Client: What surface of the target does the binder cover?

Consultant: The target is a fungal lipase-type domain protein from Flammeovirga. The binder, an 80-residue miniprotein, pairs its fifth strand with an exposed target strand and lays its second helix over a neighboring aromatic patch. Every structure and binding change here is computed, not measured.

Client: The target sequence is: MKFNDHISHFDNKYTTSGIECYVKTEEQKLVIEVHPSKSIFPLFVTRLKYQKSDGFHKGYLKSFNAIKAQFDVDFHYKISQYNDIQITGFSIGGAISQIFALYLYNEFNIKSTVITYDSPTPFNTKRRNEFDAAVLHQEHYVFGIDIFGDFPLKLFGYEFPKNQKDYKFV

The starting binder is: MFFVEDLDRGETVEARTAREAIELLLEAARRGATRVVVTSDGMLIDYRNNNGRVVVRVKADSRAKKEELADIFYELTRRR

A model of the two together, with the target as the first chain:
């Protein structure tokens, strides 16, 4: 299934530099997917901009706040209608997803389910503990293949860079 | 051949395919397992559930194998 076909089923798209957030509703379920942009930087650019801001990775927090501003236009007064919120995040989108879940709990007292794939952490220990208490369920998959948003790019029709090295593990 | 070991129960089940092994891992997780290990030639999957925080680490001897496993996990964990 191509990425464009997959996201065609989503009702809303919110963007900031390097991040695309897709939202759809399924009755009383809210489904949120946070993806790296197709024009993702190939290196550890987000690490070069790392500064802590009250226990958050500053760059990821800034990106989340830009997404939040757009999301709130559509959902701030509707959010209580949903009894099941699932947030899935890929690569740096997974870091945004974790901040998103913490926001939903702090602002609306709503616990969500969070699933991430090859996600960096956006938190120090204190904020991670707050996040752990803010979710109904969380699953973090670590493959070590998608530092730059490649995973699951092949499943959704993204192409891998040529000459990408295979990682060897025992 | 894949070996799916539920470390809480001390039980091991064999699987013929990576998909079958992951399905058995996910079934063990639904039954409340906190640690499950899948091993095969050139591959290791380590499932841990620490008080509701699930972390699954996948190691494999090639990127192609990791991508195959990731695609299976993604398909199965989207939870319908």
């Amino acid at each position: 299934m191509k990425f464009n076909d997959h996201i065609s089923h989503f009702d809303n798209k919110y963007t900031t530099s390097g991040i695309e957030c897709y939202v759809k509703t399924e009755e009383q379920k809210l489904v949120i997917e946070v993806h790296p942009s197709k024009s993702i930087f190939p290196l550890f650019v987000t690490r070069l901009k790392y500064q802590k801001s009250d226990g958050f990775h500053k760059g990821y927090l800034k990106s989340f706040n830009a997404i939040k501003a757009q999301f709130d236009v559509d959902f701030h007064y509707k959010i209580s209608q949903y009894n099941d919120i699932q947030i899935t995040g890929f690569s740096i989108g997974g870091a945004i997803s974790q901040i998103f879940a913490l926001y939903l709990y702090n602002e609306f007292n709503i616990k969500s389910t969070v699933i991430t794939y090859d996600s960096p952490t956006p938190f120090n220990t204190k904020r991670r503990n707050e996040f752990d208490a803010a979710v109904l369920h969380q699953e973090h998959y670590v493959f070590g293949i998608d530092i730059f948003g490649d995973f699951p790019l092949k499943l959704f029709g993204y192409e891998f860079p040529k000459n990408q090295k295979d990682y060897k593990f025992v | 051949m894949f070996f799916v070991e539920d470390l809480d129960r001390g039980e091991t089940v064999e699987a013929r395919t990576a998909r079958e092994a992951i399905e058995l891992l996910l079934e063990a997780a639904r039954r409340g397992a906190t640690r499950v290990v899948v091993t095969s030639d050139g591959m290791l999957i380590d499932y841990r559930n620490n008080n509701g925080r699930v972390v699954v680490r996948v190691k494999a001897d090639s990127r192609a194998k990791k991508e195959e496993l990731a695609d299976i996990f993604y398909e199965l964990t989207r939870r319908r």

Call the best design so far the incumbent. Is methionine in place of the binder's Arg57 an improvement or a regression?

Consultant: A predicted improvement. Arg57, on the pairing strand, only grazes target Val142, whereas methionine packs against it, plausibly a better match for that nonpolar side chain. The pose also shifts. This variant becomes the incumbent.

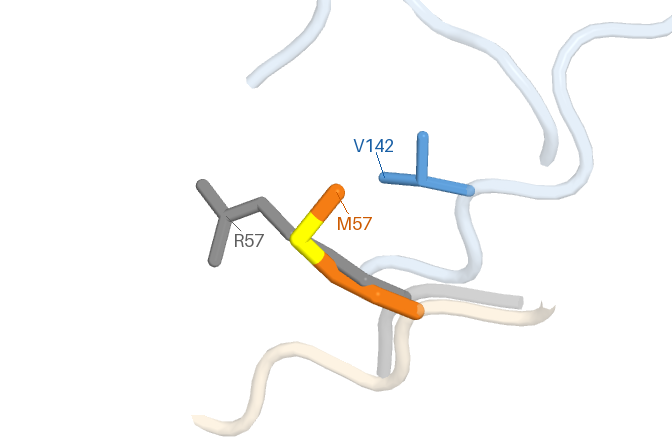
Methionine in place of Arg57 beside Val142, with the old side chain gray, the new one orange and target residues blue. The close-ups each come from a single predicted structure, whose polar contacts are dashed; some don't hold up in repeat predictions, and the text doesn't count them.

Client: Is the interaction likely to be reinforced by aspartate in place of Arg53 and tryptophan in place of Lys66?

Consultant: No, it is predicted to be badly undermined, with no reliable pose. Arg53, on the strand, forms a salt bridge with target Asp132, which aspartate might repel. Lys66, on the helix, hydrogen-bonds to the backbone of target Phe143. Either mutation could be responsible.

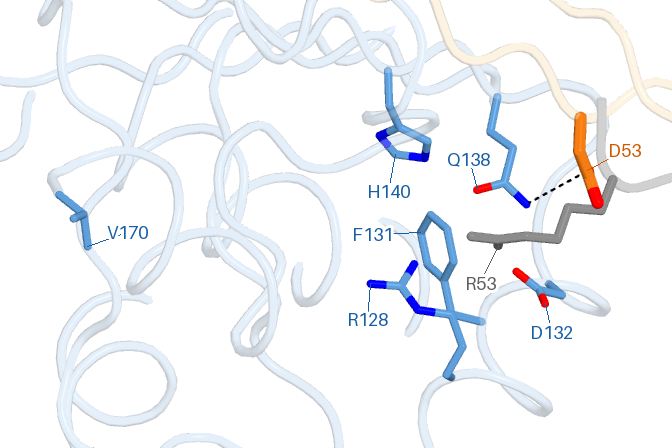
Aspartate in place of Arg53, with target Arg128, Asp132, Gln138 and His140.

Client: What happens to binding with alanine in place of Lys66 and glutamate in place of Asp71?

Consultant: Predicted binding falls sharply. Alanine still packs against target Ile145 but cannot make lysine's hydrogen bond. Glu71 reaches the backbone of target Lys2, where aspartate has no steady partner, but the pose shifts and binder Arg53 loses its salt bridge.

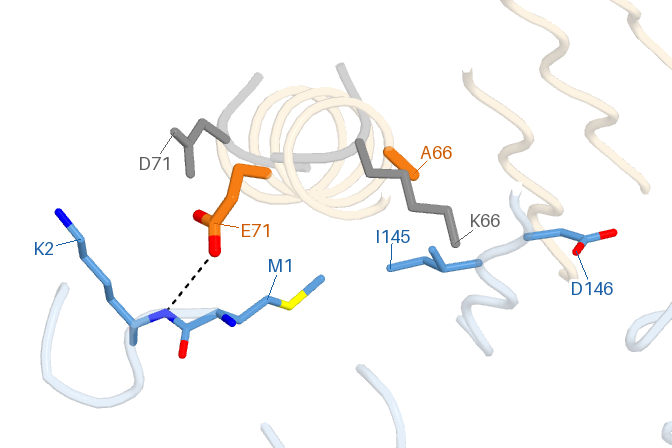
Alanine in place of Lys66 and glutamate in place of Asp71 near target Lys2 and Ile145, with the old binder overlaid on the new pose.

Client: Are phenylalanine in place of Val58 and glutamine in place of Arg63 expected to enhance or reduce affinity?

Consultant: They are expected to reduce it greatly. Phe58 keeps valine's backbone pairing with target Val142 and packs against Tyr141 as well as Phe143. On the helix, however, neutral Gln63 gives up arginine's salt bridge to target Asp150, and the binder moves. I cannot separate the two effects.

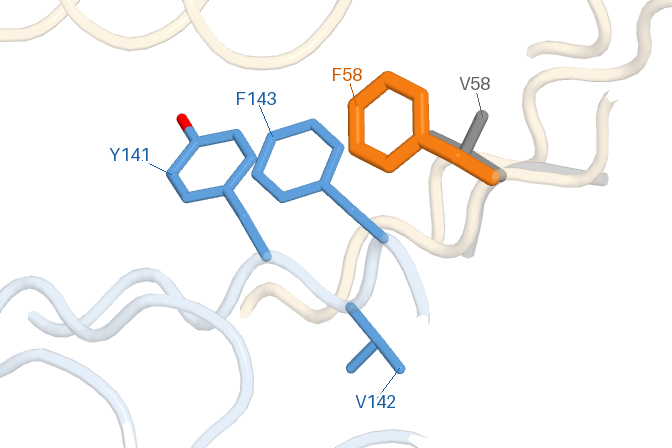
Phenylalanine in place of Val58, with target Tyr141, Val142 and Phe143.

Client: True or false: aspartate in place of Leu26, with arginine in place of Met57, would favor binding.

Consultant: True, as predicted, and this is the new incumbent. Leu26, on the first helix, skims target Tyr141, while aspartate has no steady contact. Arg57 gives up methionine's packing on target Val142. In the shifted pose, binder Tyr74 gains hydrogen bonds to target His6 and Glu33, and Lys66 packs against target Phe143, though salt bridges from binder Arg63 and Arg78 disappear.

Restoring Arg57 leaves Asp26 as the only difference from the start, which isolates its benefit. Its own contacts don't explain that, so I infer an indirect effect on how the binder sits.

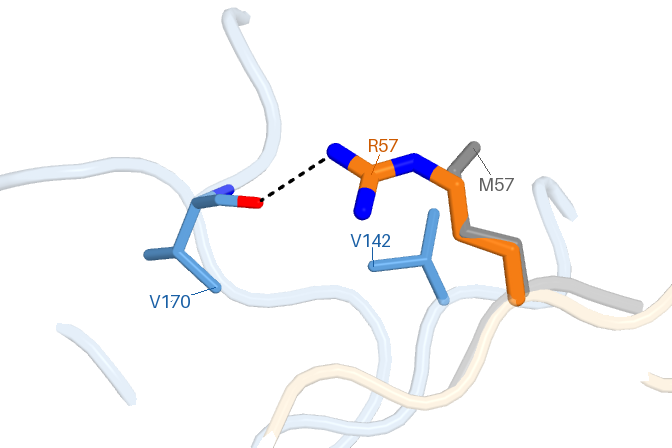
Arginine in place of Met57, with target Val142 and Val170.

Client: Are glycine in place of Arg63 and glutamine in place of Lys66 an improvement or a regression?

Consultant: A predicted regression. Both original side chains donate hydrogen bonds to the target loop's backbone, Arg63 at Asp146 and Lys66 at Phe143. Glycine makes no lasting contact and glutamine only brushes the loop, which probably loosens this end of the helix.

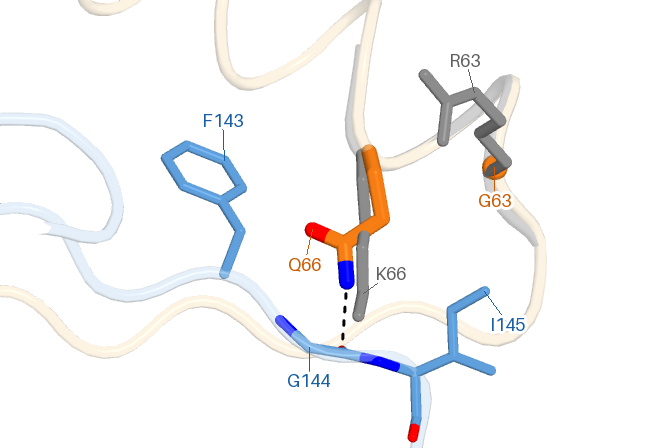
Glycine in place of Arg63 and glutamine in place of Lys66 near target Phe143, Gly144 and Ile145, with the old binder overlaid on the new pose.

Client: Would asparagine in place of Val56 and glutamate in place of Val58 reinforce the interaction?

Consultant: No, the prediction is far weaker binding and no dependable pose. These valines pair with the target strand while packing against its Tyr141 and Phe143, respectively. Valine favors strands and suits aromatic neighbors, so polar replacements may spoil both roles.

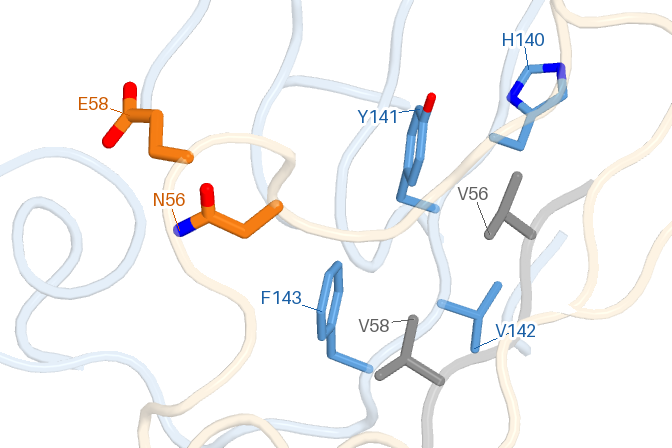
Asparagine in place of Val56 and glutamate in place of Val58, overlaid on the earlier pose beside target His140 through Phe143.

Client: Suppose I introduce isoleucine in place of Val58 and valine in place of Lys66. What happens?

Consultant: Modelled binding drops steeply. Ile58 keeps its packing on target Phe143 and extends the backbone pairing to Gly144. Val66 still packs against target Phe143 and Ile145, but lacks lysine's hydrogen bond. The pose shifts and binder Arg63 and Tyr74 each lose a hydrogen bond, so longer strand pairing evidently does not guarantee a gain.

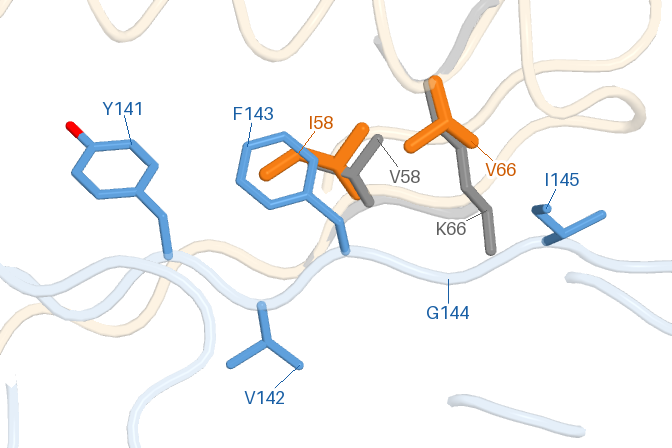
Isoleucine in place of Val58 and valine in place of Lys66 along target Tyr141 through Ile145, with the old binder overlaid on the new pose.

Client: Is glutamine in place of Glu67 expected to enhance or reduce affinity?

Consultant: It is expected to do neither. On the helix, glutamate just grazes target Ile145, while glutamine packs against Asp150 and Phe151 and hydrogen-bonds to the latter's backbone. Those added contacts bring no clear gain, so the incumbent stays.

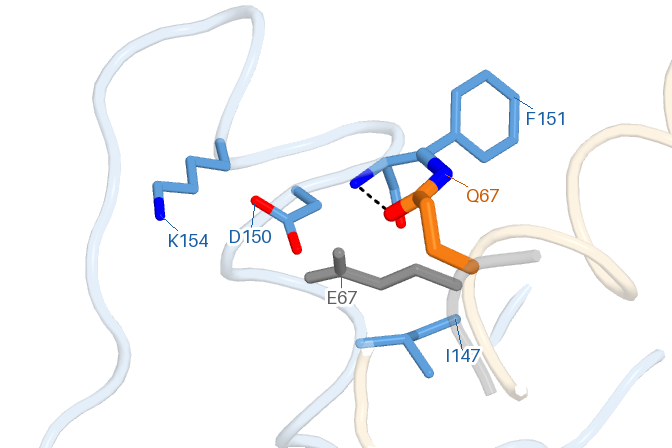
Glutamine in place of Glu67, with target Ile147, Asp150, Phe151 and Lys154.

Client: True or false: methionine in place of Val58 would favor binding.

Consultant: False; it is predicted to disfavor binding strongly. Methionine keeps the strand pairing and reaches target Tyr141 as well as Phe143. But binder Lys66 loses its packing on that phenylalanine, and Arg63 and Tyr74 lose hydrogen bonds. The longer side chain may interfere with the seating of the helix.

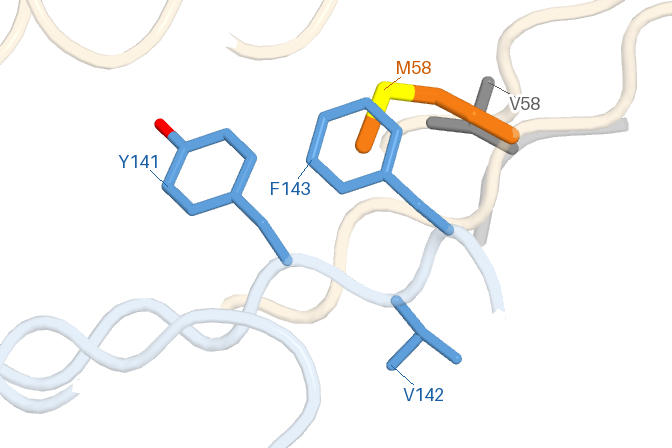
Methionine in place of Val58, with target Tyr141, Val142 and Phe143.

Client: Are tryptophan in place of Lys66 and threonine in place of Arg78 an improvement or a regression?

Consultant: A large predicted regression. Tryptophan packs along target Phe143, Gly144 and Ile145 without lysine's hydrogen bond, and the pose shifts. Position 78 hardly touches target Lys29 and Gln86 with either side chain. That makes position 66 my suspect, though it never changes alone.

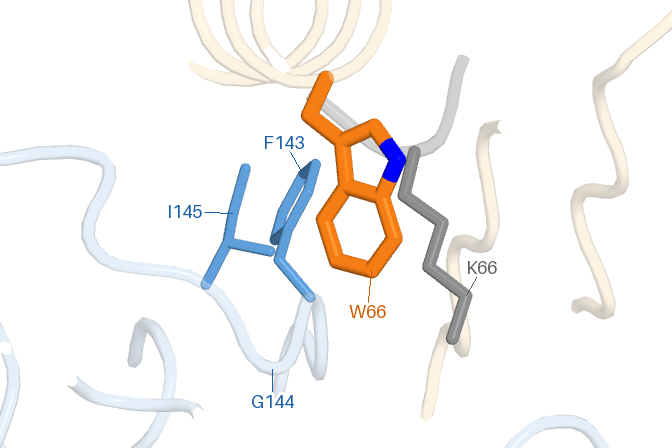
Tryptophan in place of Lys66, with target Phe143, Gly144 and Ile145.

Client: Is tyrosine in place of Asp71 likely to reinforce the interaction?

Consultant: No, the prediction leaves it about as it is. Aspartate skims target Phe151 and Pro152, while tyrosine packs against Leu155. Neighboring helix residues gain packing, but binder Arg63 loses its hydrogen bond, perhaps an even trade.

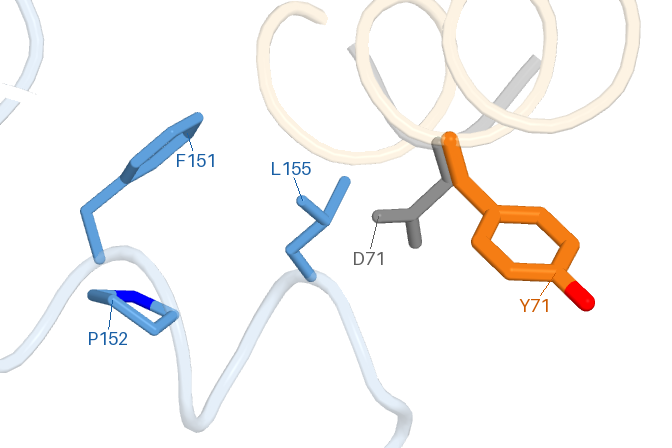
Tyrosine in place of Asp71, with target Phe151, Pro152 and Leu155.

Client: What happens with proline in place of Asp71 and glutamine in place of Tyr74?

Consultant: Predicted binding stays roughly put. Proline, usually awkward in a helix, has no steady contact. Gln74 retains packing on target Phe90 and Tyr117 but loses tyrosine's other contacts, including hydrogen bonds to His6 and Glu33. In the shifted pose, binder Arg78 picks up target His6, which may compensate.

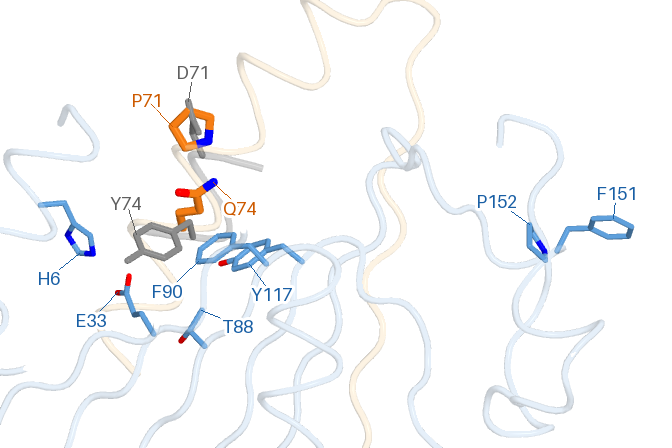
Proline in place of Asp71 and glutamine in place of Tyr74, with target His6, Glu33, Phe90 and Tyr117.

Client: Is leucine in place of Phe73 expected to enhance or reduce affinity?

Consultant: It is expected to reduce it. Both side chains pack from the helix onto target Tyr141, but a flat aromatic ring may fit there better. Binder Arg63 also loses its hydrogen bond, though that happens in neutral variants too.

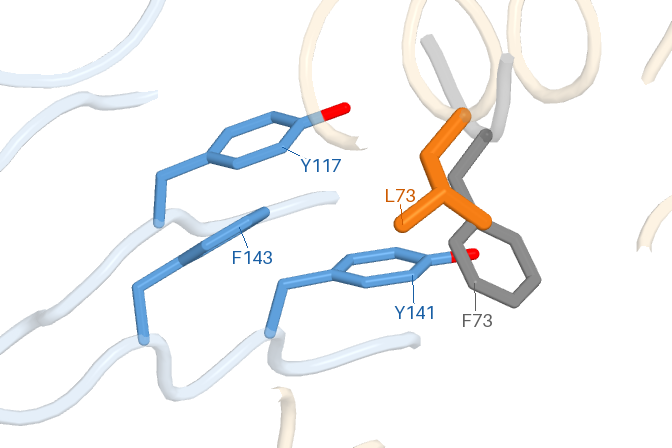
Leucine in place of Phe73, with target Tyr117, Tyr141 and Phe143.

Client: True or false: tyrosine in place of Val58 would favor binding.

Consultant: False; it would greatly disfavor predicted binding. Tyrosine keeps the pairing with target Val142 and the packing on Phe143, but the binder shifts, and its Arg63 and Arg80 lose contacts. As with methionine, I infer that the space suits something compact.

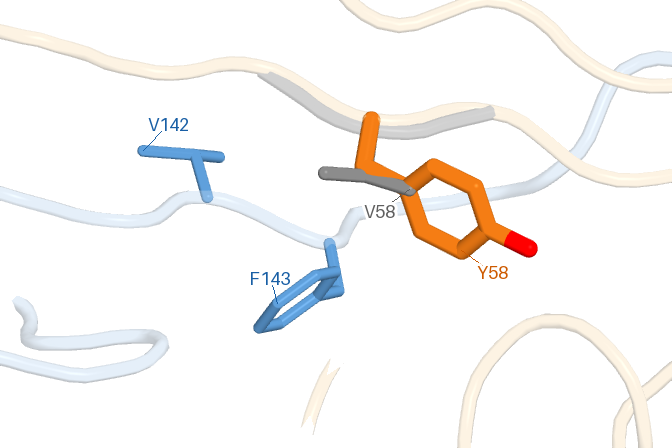
Tyrosine in place of Val58 beside target Val142 and Phe143, with the old binder overlaid on the new pose.

Client: Which design comes out best?

Consultant: The one with just aspartate in place of Leu26. It is predicted to bind far better than the start, with a confidently modelled interface. Its sequence is: MFFVEDLDRGETVEARTAREAIELLDEAARRGATRVVVTSDGMLIDYRNNNGRVVVRVKADSRAKKEELADIFYELTRRR

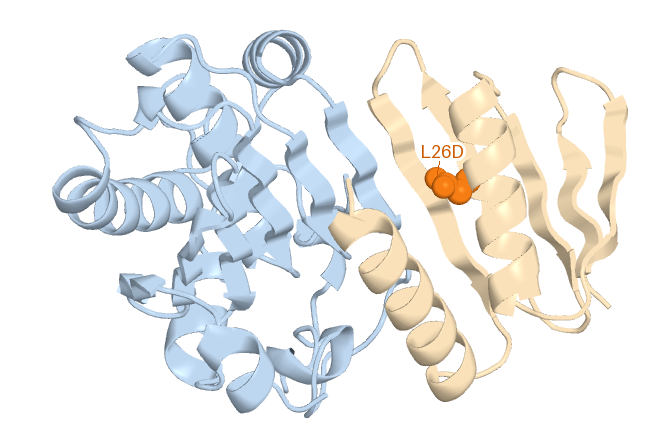
The final complex, target pale blue and binder pale orange, with the side chain that differs from the start, Asp26, as orange spheres.

Client: So what does this target want from a binder?

Consultant: The predictions favor a strand whose Val54, Val56 and Val58 pair with target Gln138, His140 and Val142, with positively charged Arg53 beside target Asp132. Position 58 does best as valine: every larger replacement fares much worse, including methionine and tyrosine alone.

On the binder's helix, they favor aromatic Phe73 against target Tyr141, and Lys66, which both packs on the target loop and hydrogen-bonds to it, although the evidence for Arg53 and Lys66 comes from paired mutations. Tyr74 and Thr77 cover the patch around target Tyr117, but position 74 tolerates glutamine in one combination, and positions 67 and 71 offer latitude. Away from the main contacts, aspartate is preferred to leucine at 26.

The predictions argue against making the strand's valines polar, reversing the charge at 53, or adding bulk merely to touch more of the target.